The target is BetR domain protein: MNKAKLYSALAMKEMHVNDFLKELNNHGLKLSKSAYYSRIRGEQEFDIKEIKTIVKVLNLTREEMNDIFFGELVS

The starting binder is a nanobody, numbered sequentially along its chain: EVQLVESGGGLVQPGRSLTLSCAASGFPFESYIMGWYRQAPGKQRELVAAINNVGTMYADSVKGRFTISRDNAKNSIYLQMNSLRPEDTALYYCAAWSITDSDGEYWGQGTQVTVSS

The two are predicted to dock like this:
């Protein structure tokens, strides 16, 4: 996951972390602040259900989703 | 209707390699995210790698050691696991998610990988 691009997407939507986590919860993703930062630090990765929810909450295009989460080309 | 069939698990020594396969049927393969999850005893299931029609993603713990690939003609994905470590020991699941359909989520039955001396 490219955290700089995720941070850019949050900044473009003017969302703080608490607002973001609240909106994820409203869409069925119960993610604690601690769990969120473990993904940011690279200790765990967002799973696919989490990615799909983030895409919906941030209204990401497929290109944005790919740039954040699918950054390596298929070999 | 949808089937995900994993194969290729086994017992291997640390430092060795293993290739997992997952054959998929019953859905439009190109419009789904395909991937591998693993679950070690006493731990939560975690994403290992995922692939779509454009690119791949990897857990940081496997980057540089594991490679996910796909064969669209065979509706299959593979996980090449190199430089295996005891902490890679887990039940490995093939999984699929629809990009466009919020309800499209499918799982295989899992294949065991054990890395031990």
């Amino acid at each position: 996951m490219n955290k700089a691009k995720l941070y850019s997407a949050l900044a473009m939507k003017e969302m703080h972390v608490n607002d973001f986590l609240k909106e994820l919860n409203n869409h069925g993703l119960k993610l604690s602040k601690s769990a969120y930062y473990s993904r940011i630090r690279g200790e765990q990765e967002f799973d696919i259900k989490e990615i799909k929810t983030i895409v919906k909450v941030l209204n990401l295009t497929r290109e944005e989703m790919n740039d954040i989460f699918f950054g390596e080309l298929v070999s | 209707e949808v089937q995900l069939v994993e194969s290729g698990g086994g017992l291997v020594q640390p430092g060795r390699s293993l290739t997992l396969s997952c054959a998929a049927s019953g859905f439009p393969f190109e419009s789904y995210i395909m991937g591998w999850y693993r679950q070690a005893p006493g731990k939560q299931r975690e994403l290992v790698a995922a692939i779509n029609n454009v690119g791949t993603m990897y857990a940081d713990s496997v980057k540089g050691r594991f490679t996910i690939s796909r064969d669209n003609a065979k509706n299959s994905i593979y996980l090449q696991m190199n430089s295996l470590r005891p902490e890679d020991t887990a039940l490995y699941y093939c999984a699929a998610w629809s990009i466009t359909d919020s309800d499209g989520e499918y799982w295989g039955q899992g294949t065991q990988v054990t890395v031990s001396s």

All structures and binding effects here come from computation rather than measurement.

Problem 1. In the binder's CDR2 loop, Thr56 hydrogen-bonds to the backbone of target Glu72. Is T56A predicted to impair binding?

Solution. No, predicted binding improves, and T56A enters the running best. Ala56 rests against target Glu72 and makes backbone-to-backbone hydrogen bonds with it and Gly71, although binder Leu47 loses contact with target Ile48. A smaller side chain probably lets the backbones fit together more closely.

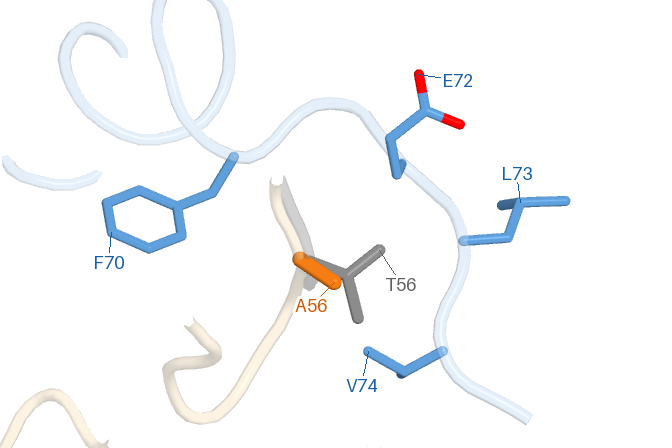
T56A beside target Phe70, Glu72, Leu73 and Val74, with the old side chain gray, the new one orange and target residues blue. Each close-up shows one of several predicted models, with close polar atoms joined by dashes; the description keeps to bonds found in a majority of the models.

Problem 2. Binder Trp97, in CDR3, lies against Ile48 on a target helix. Assess whether W97R damages predicted binding.

Solution. It does; modelled binding suffers greatly, and Trp97 stays. The variant cannot be placed reliably on the target, so its contacts are unknown. A positive charge plausibly sits badly against hydrophobic target Ile48, with Lys49 and Lys52 nearby.

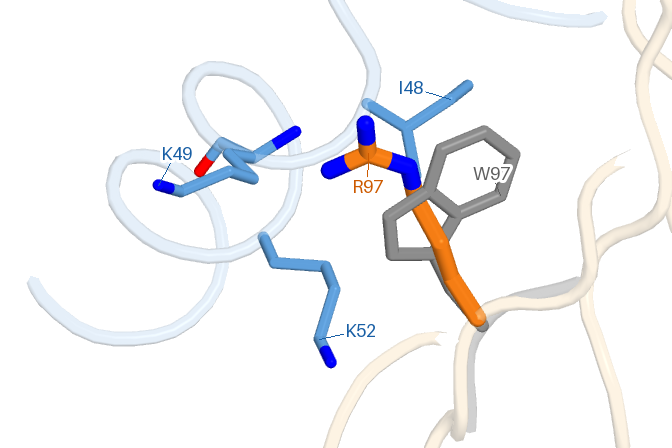
W97R laid onto the earlier design's pose, with target Ile48, Lys49 and Lys52.

Problem 3. Binder Tyr58, in CDR2, touches target Glu72, while binder Trp97 meets target Ile48. Is the computed effect of Y58R with W97V on affinity positive, negative, or null?

Solution. Positive, and both edits join the running best. Arg58 keeps the contact with target Glu72 and adds a salt bridge. Val97 still touches target Ile48, which now also meets binder Tyr37, Leu47 and Ala50. Charge pairing and a snugger hydrophobic cluster could each help, but this round does not separate them.

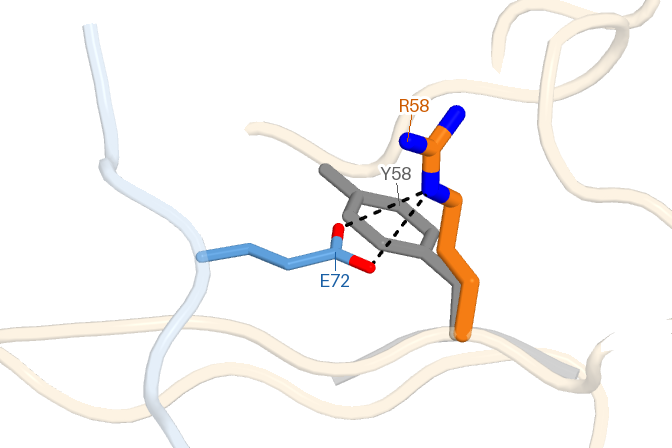
Y58R with target Glu72.

Problem 4. Binder Ala56 bonds to the backbone of target Gly71 and Glu72, and its CDR2 neighbor Ala59 only grazes target Glu45. Can you tell whether A56Y with A59W improves or worsens predicted binding?

Solution. The pair worsens it and is dropped. Tyr56 lies against target Leu73 and Val74 without the backbone bonds, Trp59 meets target Gln44, and binder Arg58 loses its packing against target Glu72. The new aromatic contacts seem a poor trade for backbone pairing, though neither edit can be blamed alone.

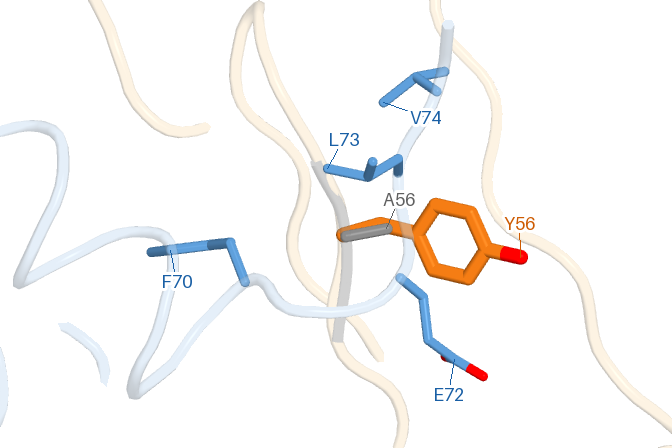
A56Y with target Phe70, Glu72, Leu73 and Val74.

Problem 5. Binder Arg58 forms a salt bridge with target Glu72, and binder Ala59 hardly reaches target Glu45. Would R58A with A59D be expected to disrupt binding?

Solution. Yes, predicted binding weakens, so the running best stands. Ala58 and Asp59 only brush the target, the salt bridge is gone, and binder Ala56 loses its bond to target Gly71. Removing a charge pair and placing an acid near target Glu45 may both contribute.

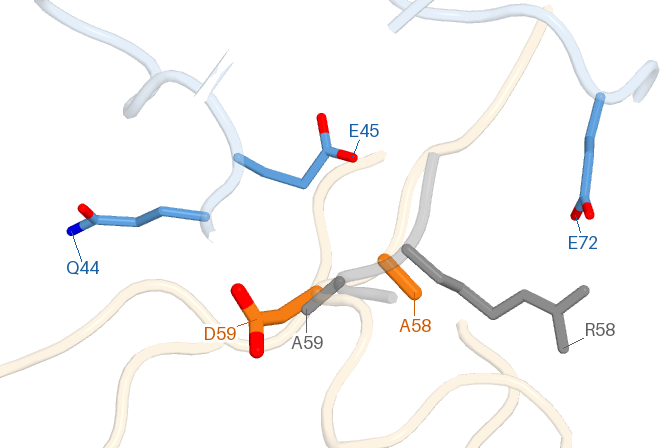
R58A and A59D with target Gln44, Glu45 and Glu72.

Problem 6. Binder Ala56 pairs its backbone with target Gly71 and Glu72. Is A56V likely to strengthen binding in the model?

Solution. No, it is predicted to weaken it, and alanine stays. Val56 touches target Glu72 but lacks the backbone bonds, while binder Met57 and Arg58 lose packing against target Glu45 and Glu72, respectively. A branched side chain probably holds the backbones apart, consistent with alanine outdoing threonine earlier.

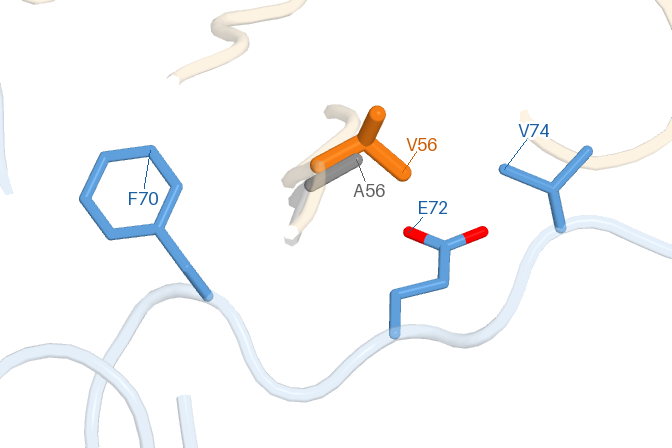
A56V with target Phe70, Glu72 and Val74.

Problem 7. Binder Ile33, in CDR1, contacts target Ile48 and Phe70, and binder Glu105, in CDR3, lies against target Lys49. Does I33L with E105W impair predicted binding?

Solution. Yes, severely, and neither edit is kept. No dependable bound structure emerges, so contacts cannot explain the result. Reshaping a central hydrophobic side chain could be costly, as could replacing an acid beside a lysine with a bulky ring.

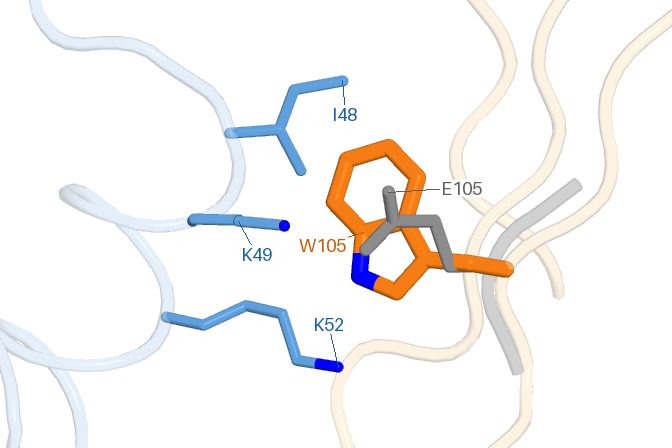
E105W with target Ile48, Lys49 and Lys52.

Problem 8. Binder Val54, in CDR2, rests on Asn66 in a target helix. Assess whether V54I damages modelled binding.

Solution. It doesn't; predicted binding is about the same, and the running best keeps valine. Ile54 also rests on target Asn66, while elsewhere binder Ile99 loses contact with target Lys52. The position appears to have room for an extra carbon without rewarding it.

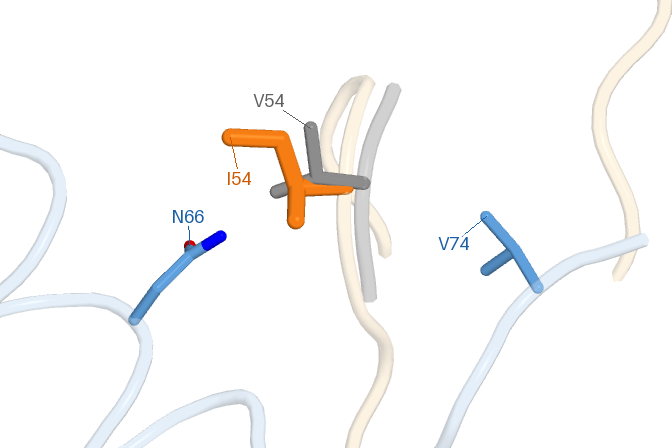
V54I with target Asn66 and Val74.

Problem 9. Binder Val54 touches target Asn66, and binder Ser98, in CDR3, hydrogen-bonds through its backbone to target Lys52. Is the predicted effect of V54N with S98G on affinity positive, negative, or null?

Solution. Essentially null, so neither is carried forward. Asn54 and Gly98 preserve those contacts. Target Lys52 trades its contacts with binder Ile99 and Asp101 for a bond to the backbone of binder Thr100, and Asp101 forms a salt bridge with target Lys56. These exchanges may balance, and a backbone bond need not depend on the serine side chain.

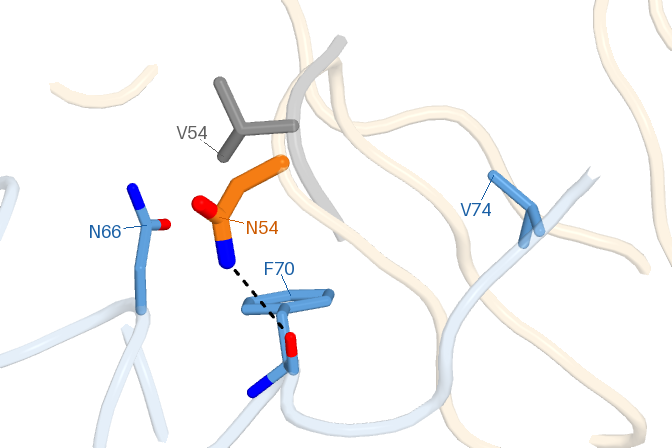
V54N with target Asn66, Phe70 and Val74.

Problem 10. Binder Ala56 bonds to target Gly71 and Glu72, while binder Met57 lies against target Glu45 and Phe70. Can you tell whether A56T with M57L improves or worsens computed binding?

Solution. The pair worsens it and is set aside. Thr56 bonds to the backbone of target Glu72 but not Gly71, and Leu57 contacts target Phe69 and Phe70. Undoing the first round's edit probably costs something, although leucine's share is unknown.

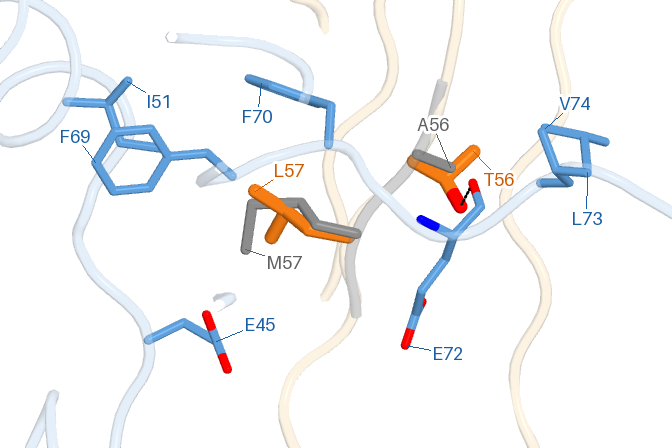
A56T and M57L with target Glu45, Phe69, Phe70 and Glu72.

Problem 11. Binder Met57, in CDR2, spans target Glu45 and Phe70. Would M57R disrupt predicted binding?

Solution. Yes, modelled binding is weaker, and methionine stays. Arg57 forms a salt bridge with target Glu45, touches Ile51 and Phe70, and bonds to the backbone of Phe69, but binder Ala56 loses its bond to target Gly71. The added contacts do not explain the decline. Partly burying a charge and disturbing the adjacent backbone pairing may outweigh them.

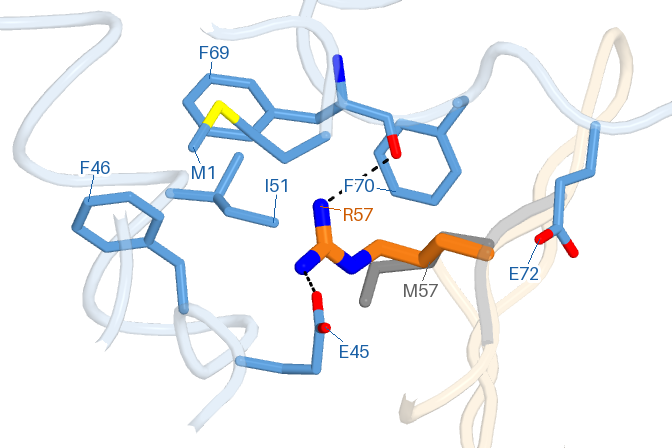
M57R with target Glu45, Ile51, Phe69 and Phe70.

Problem 12. Binder Ala50, in CDR2, sits against target Ile48. Is A50V likely to strengthen modelled binding?

Solution. No, it is expected to weaken it, and the edit is dropped. Val50 reaches target Ile48 and Phe70, and binder Lys63 gains a salt bridge with target Glu45. However, binder Leu47, Ala56 and Met57 lose their respective contacts with target Ile48, Gly71 and Phe70. The larger side chain seems to wedge its neighbors away.

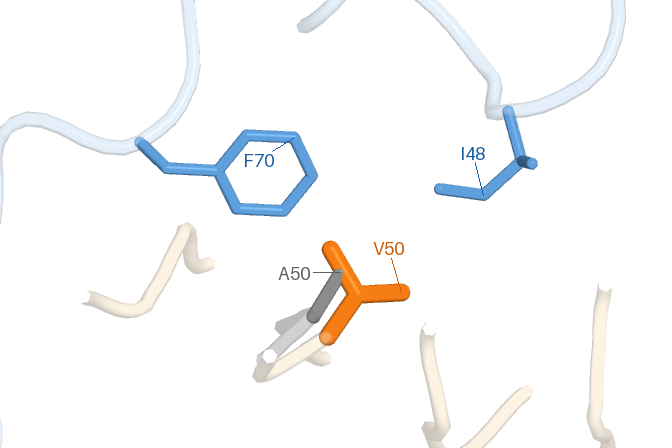
A50V with target Ile48 and Phe70.

Problem 13. Binder Gly55, in CDR2, only skims target Phe70, Glu72 and Val74. Does G55D impair computed binding?

Solution. Yes, predicted binding is impaired, so glycine remains. Asp55 presses on target Phe70, while binder Ile51 and Arg58 lose packing against target Val74 and Glu72, respectively. An acid probably fits poorly between an aromatic ring and another acid, and the loop may also need glycine's flexibility.

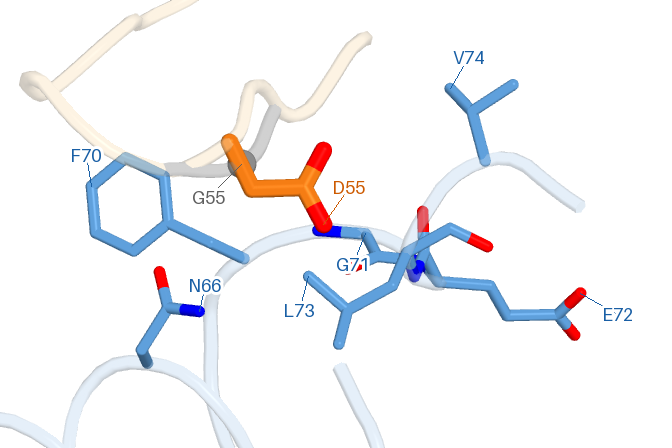
G55D with target Phe70, Gly71, Glu72 and Val74.

Problem 14. Binder Ala50 contacts target Ile48, and binder Val54 contacts target Asn66. Assess whether A50F with V54I damages predicted binding.

Solution. It does; computed binding suffers badly, and the running best is unchanged. The model finds no trustworthy placement from which to read contacts. Because V54I alone is about neutral, A50F is the likely cause, presumably forcing a ring into a space where even valine seems too large.

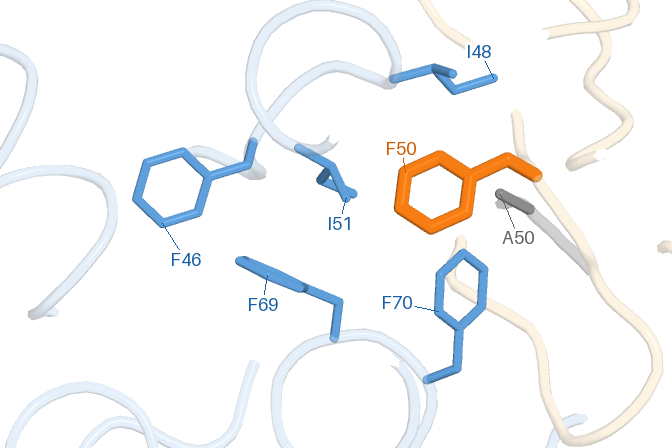
A50F with target Phe46, Ile48, Ile51, Phe69 and Phe70.

Problem 15. Binder Ile33, in CDR1, nestles against target Ile48 and Phe70. Is the modelled effect of I33W on affinity positive, negative, or null?

Solution. Negative, and isoleucine stays. Trp33 reaches target Ile48, Ile51, Lys52 and Met65 but gives up Phe70, and binder Ile99 loses its hold on target Lys52 and Met65. The large ring appears to displace contacts that CDR3 already supplies.

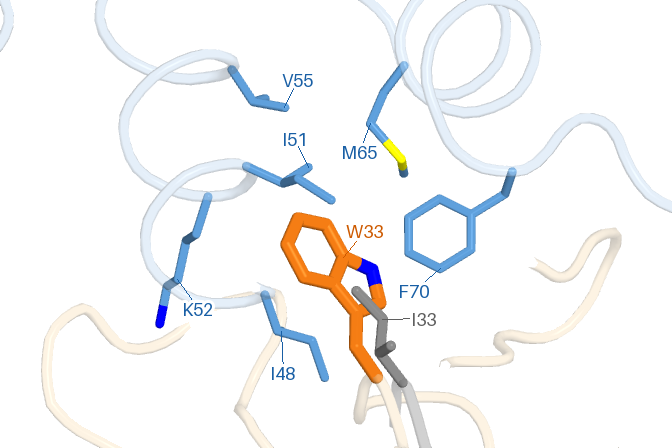
I33W with target Ile48, Ile51, Lys52, Met65 and Phe70.

Problem 16. Binder Asn52, in CDR2, hydrogen-bonds to target Asn66 and touches Phe70. Would N52T be expected to disrupt binding?

Solution. No, it greatly enhances predicted binding and joins the running best. Thr52 keeps those contacts and also packs against target Asn66, while the backbone of binder Ser31 gains a hydrogen bond to target Arg62. Threonine offers a hydroxyl and a methyl on a short side chain, which probably suits this partly polar, partly aromatic site.

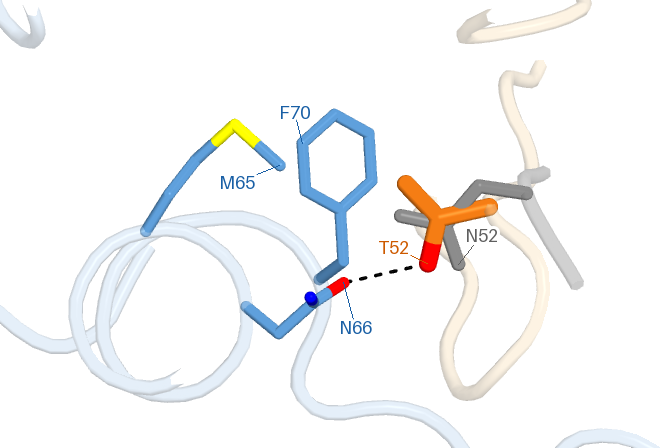
N52T with target Met65, Asn66 and Phe70.

Problem 17. Binder Ala50 rests on target Ile48, and binder Gly104, in CDR3, scarcely meets target Lys52. Is A50W with G104D likely to strengthen predicted binding?

Solution. No, the pair is predicted to weaken it sharply and is discarded. The bound arrangement is too uncertain to show contacts. Crowding by Trp50 would fit the valine and phenylalanine results, but Asp104 is not tested alone and may contribute.

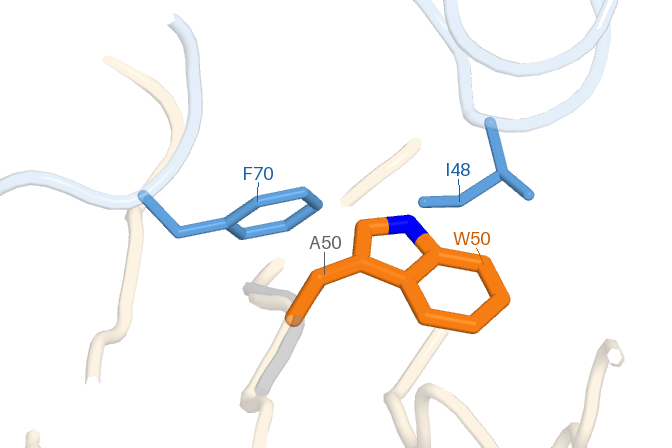
A50W with target Ile48 and Phe70.

The overall best design carries N52T, T56A, Y58R and W97V. Its interface is modelled with confidence, and it is predicted to bind far better than the start.

Its sequence is: EVQLVESGGGLVQPGRSLTLSCAASGFPFESYIMGWYRQAPGKQRELVAAITNVGAMRADSVKGRFTISRDNAKNSIYLQMNSLRPEDTALYYCAAVSITDSDGEYWGQGTQVTVSS

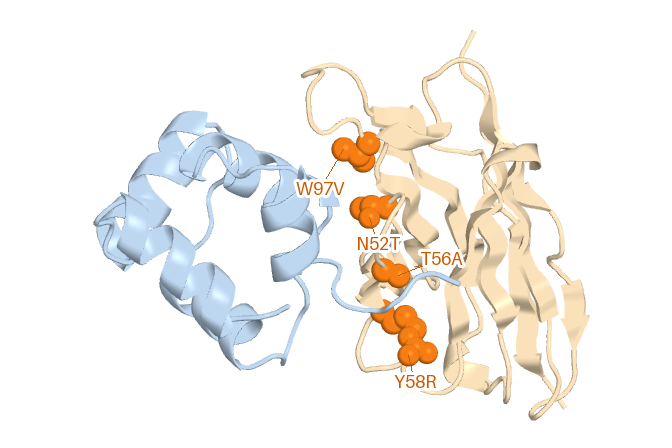
The whole final complex, with the target pale blue, the binder pale orange and the side chains that differ from the start as orange spheres.

The predictions favor a close hydrophobic fit around target Ile48 and Phe70. Binder Ile33, Tyr37, Leu47, Ala50 and Val97 surround the former, while binder Ile33, Thr52 and Met57 cover the latter. Position 52 does well with a compact side chain that both packs and hydrogen-bonds at target Asn66. Position 56 does best with alanine, whose backbone pairs with target Gly71 and Glu72. Around this core, binder Arg58 and Glu105 offer opposite charges to target Glu72 and Lys49, and the CDR3 backbone engages target Lys52.

Binder positions 54 and 98 tolerate the edits tried. The predictions argue against extra bulk at binder positions 33, 50 and 56, an acid at 55, and arginine at 57 or 97. On this target, a side chain that gains contacts while costing its neighbors theirs is often predicted to be a poor trade.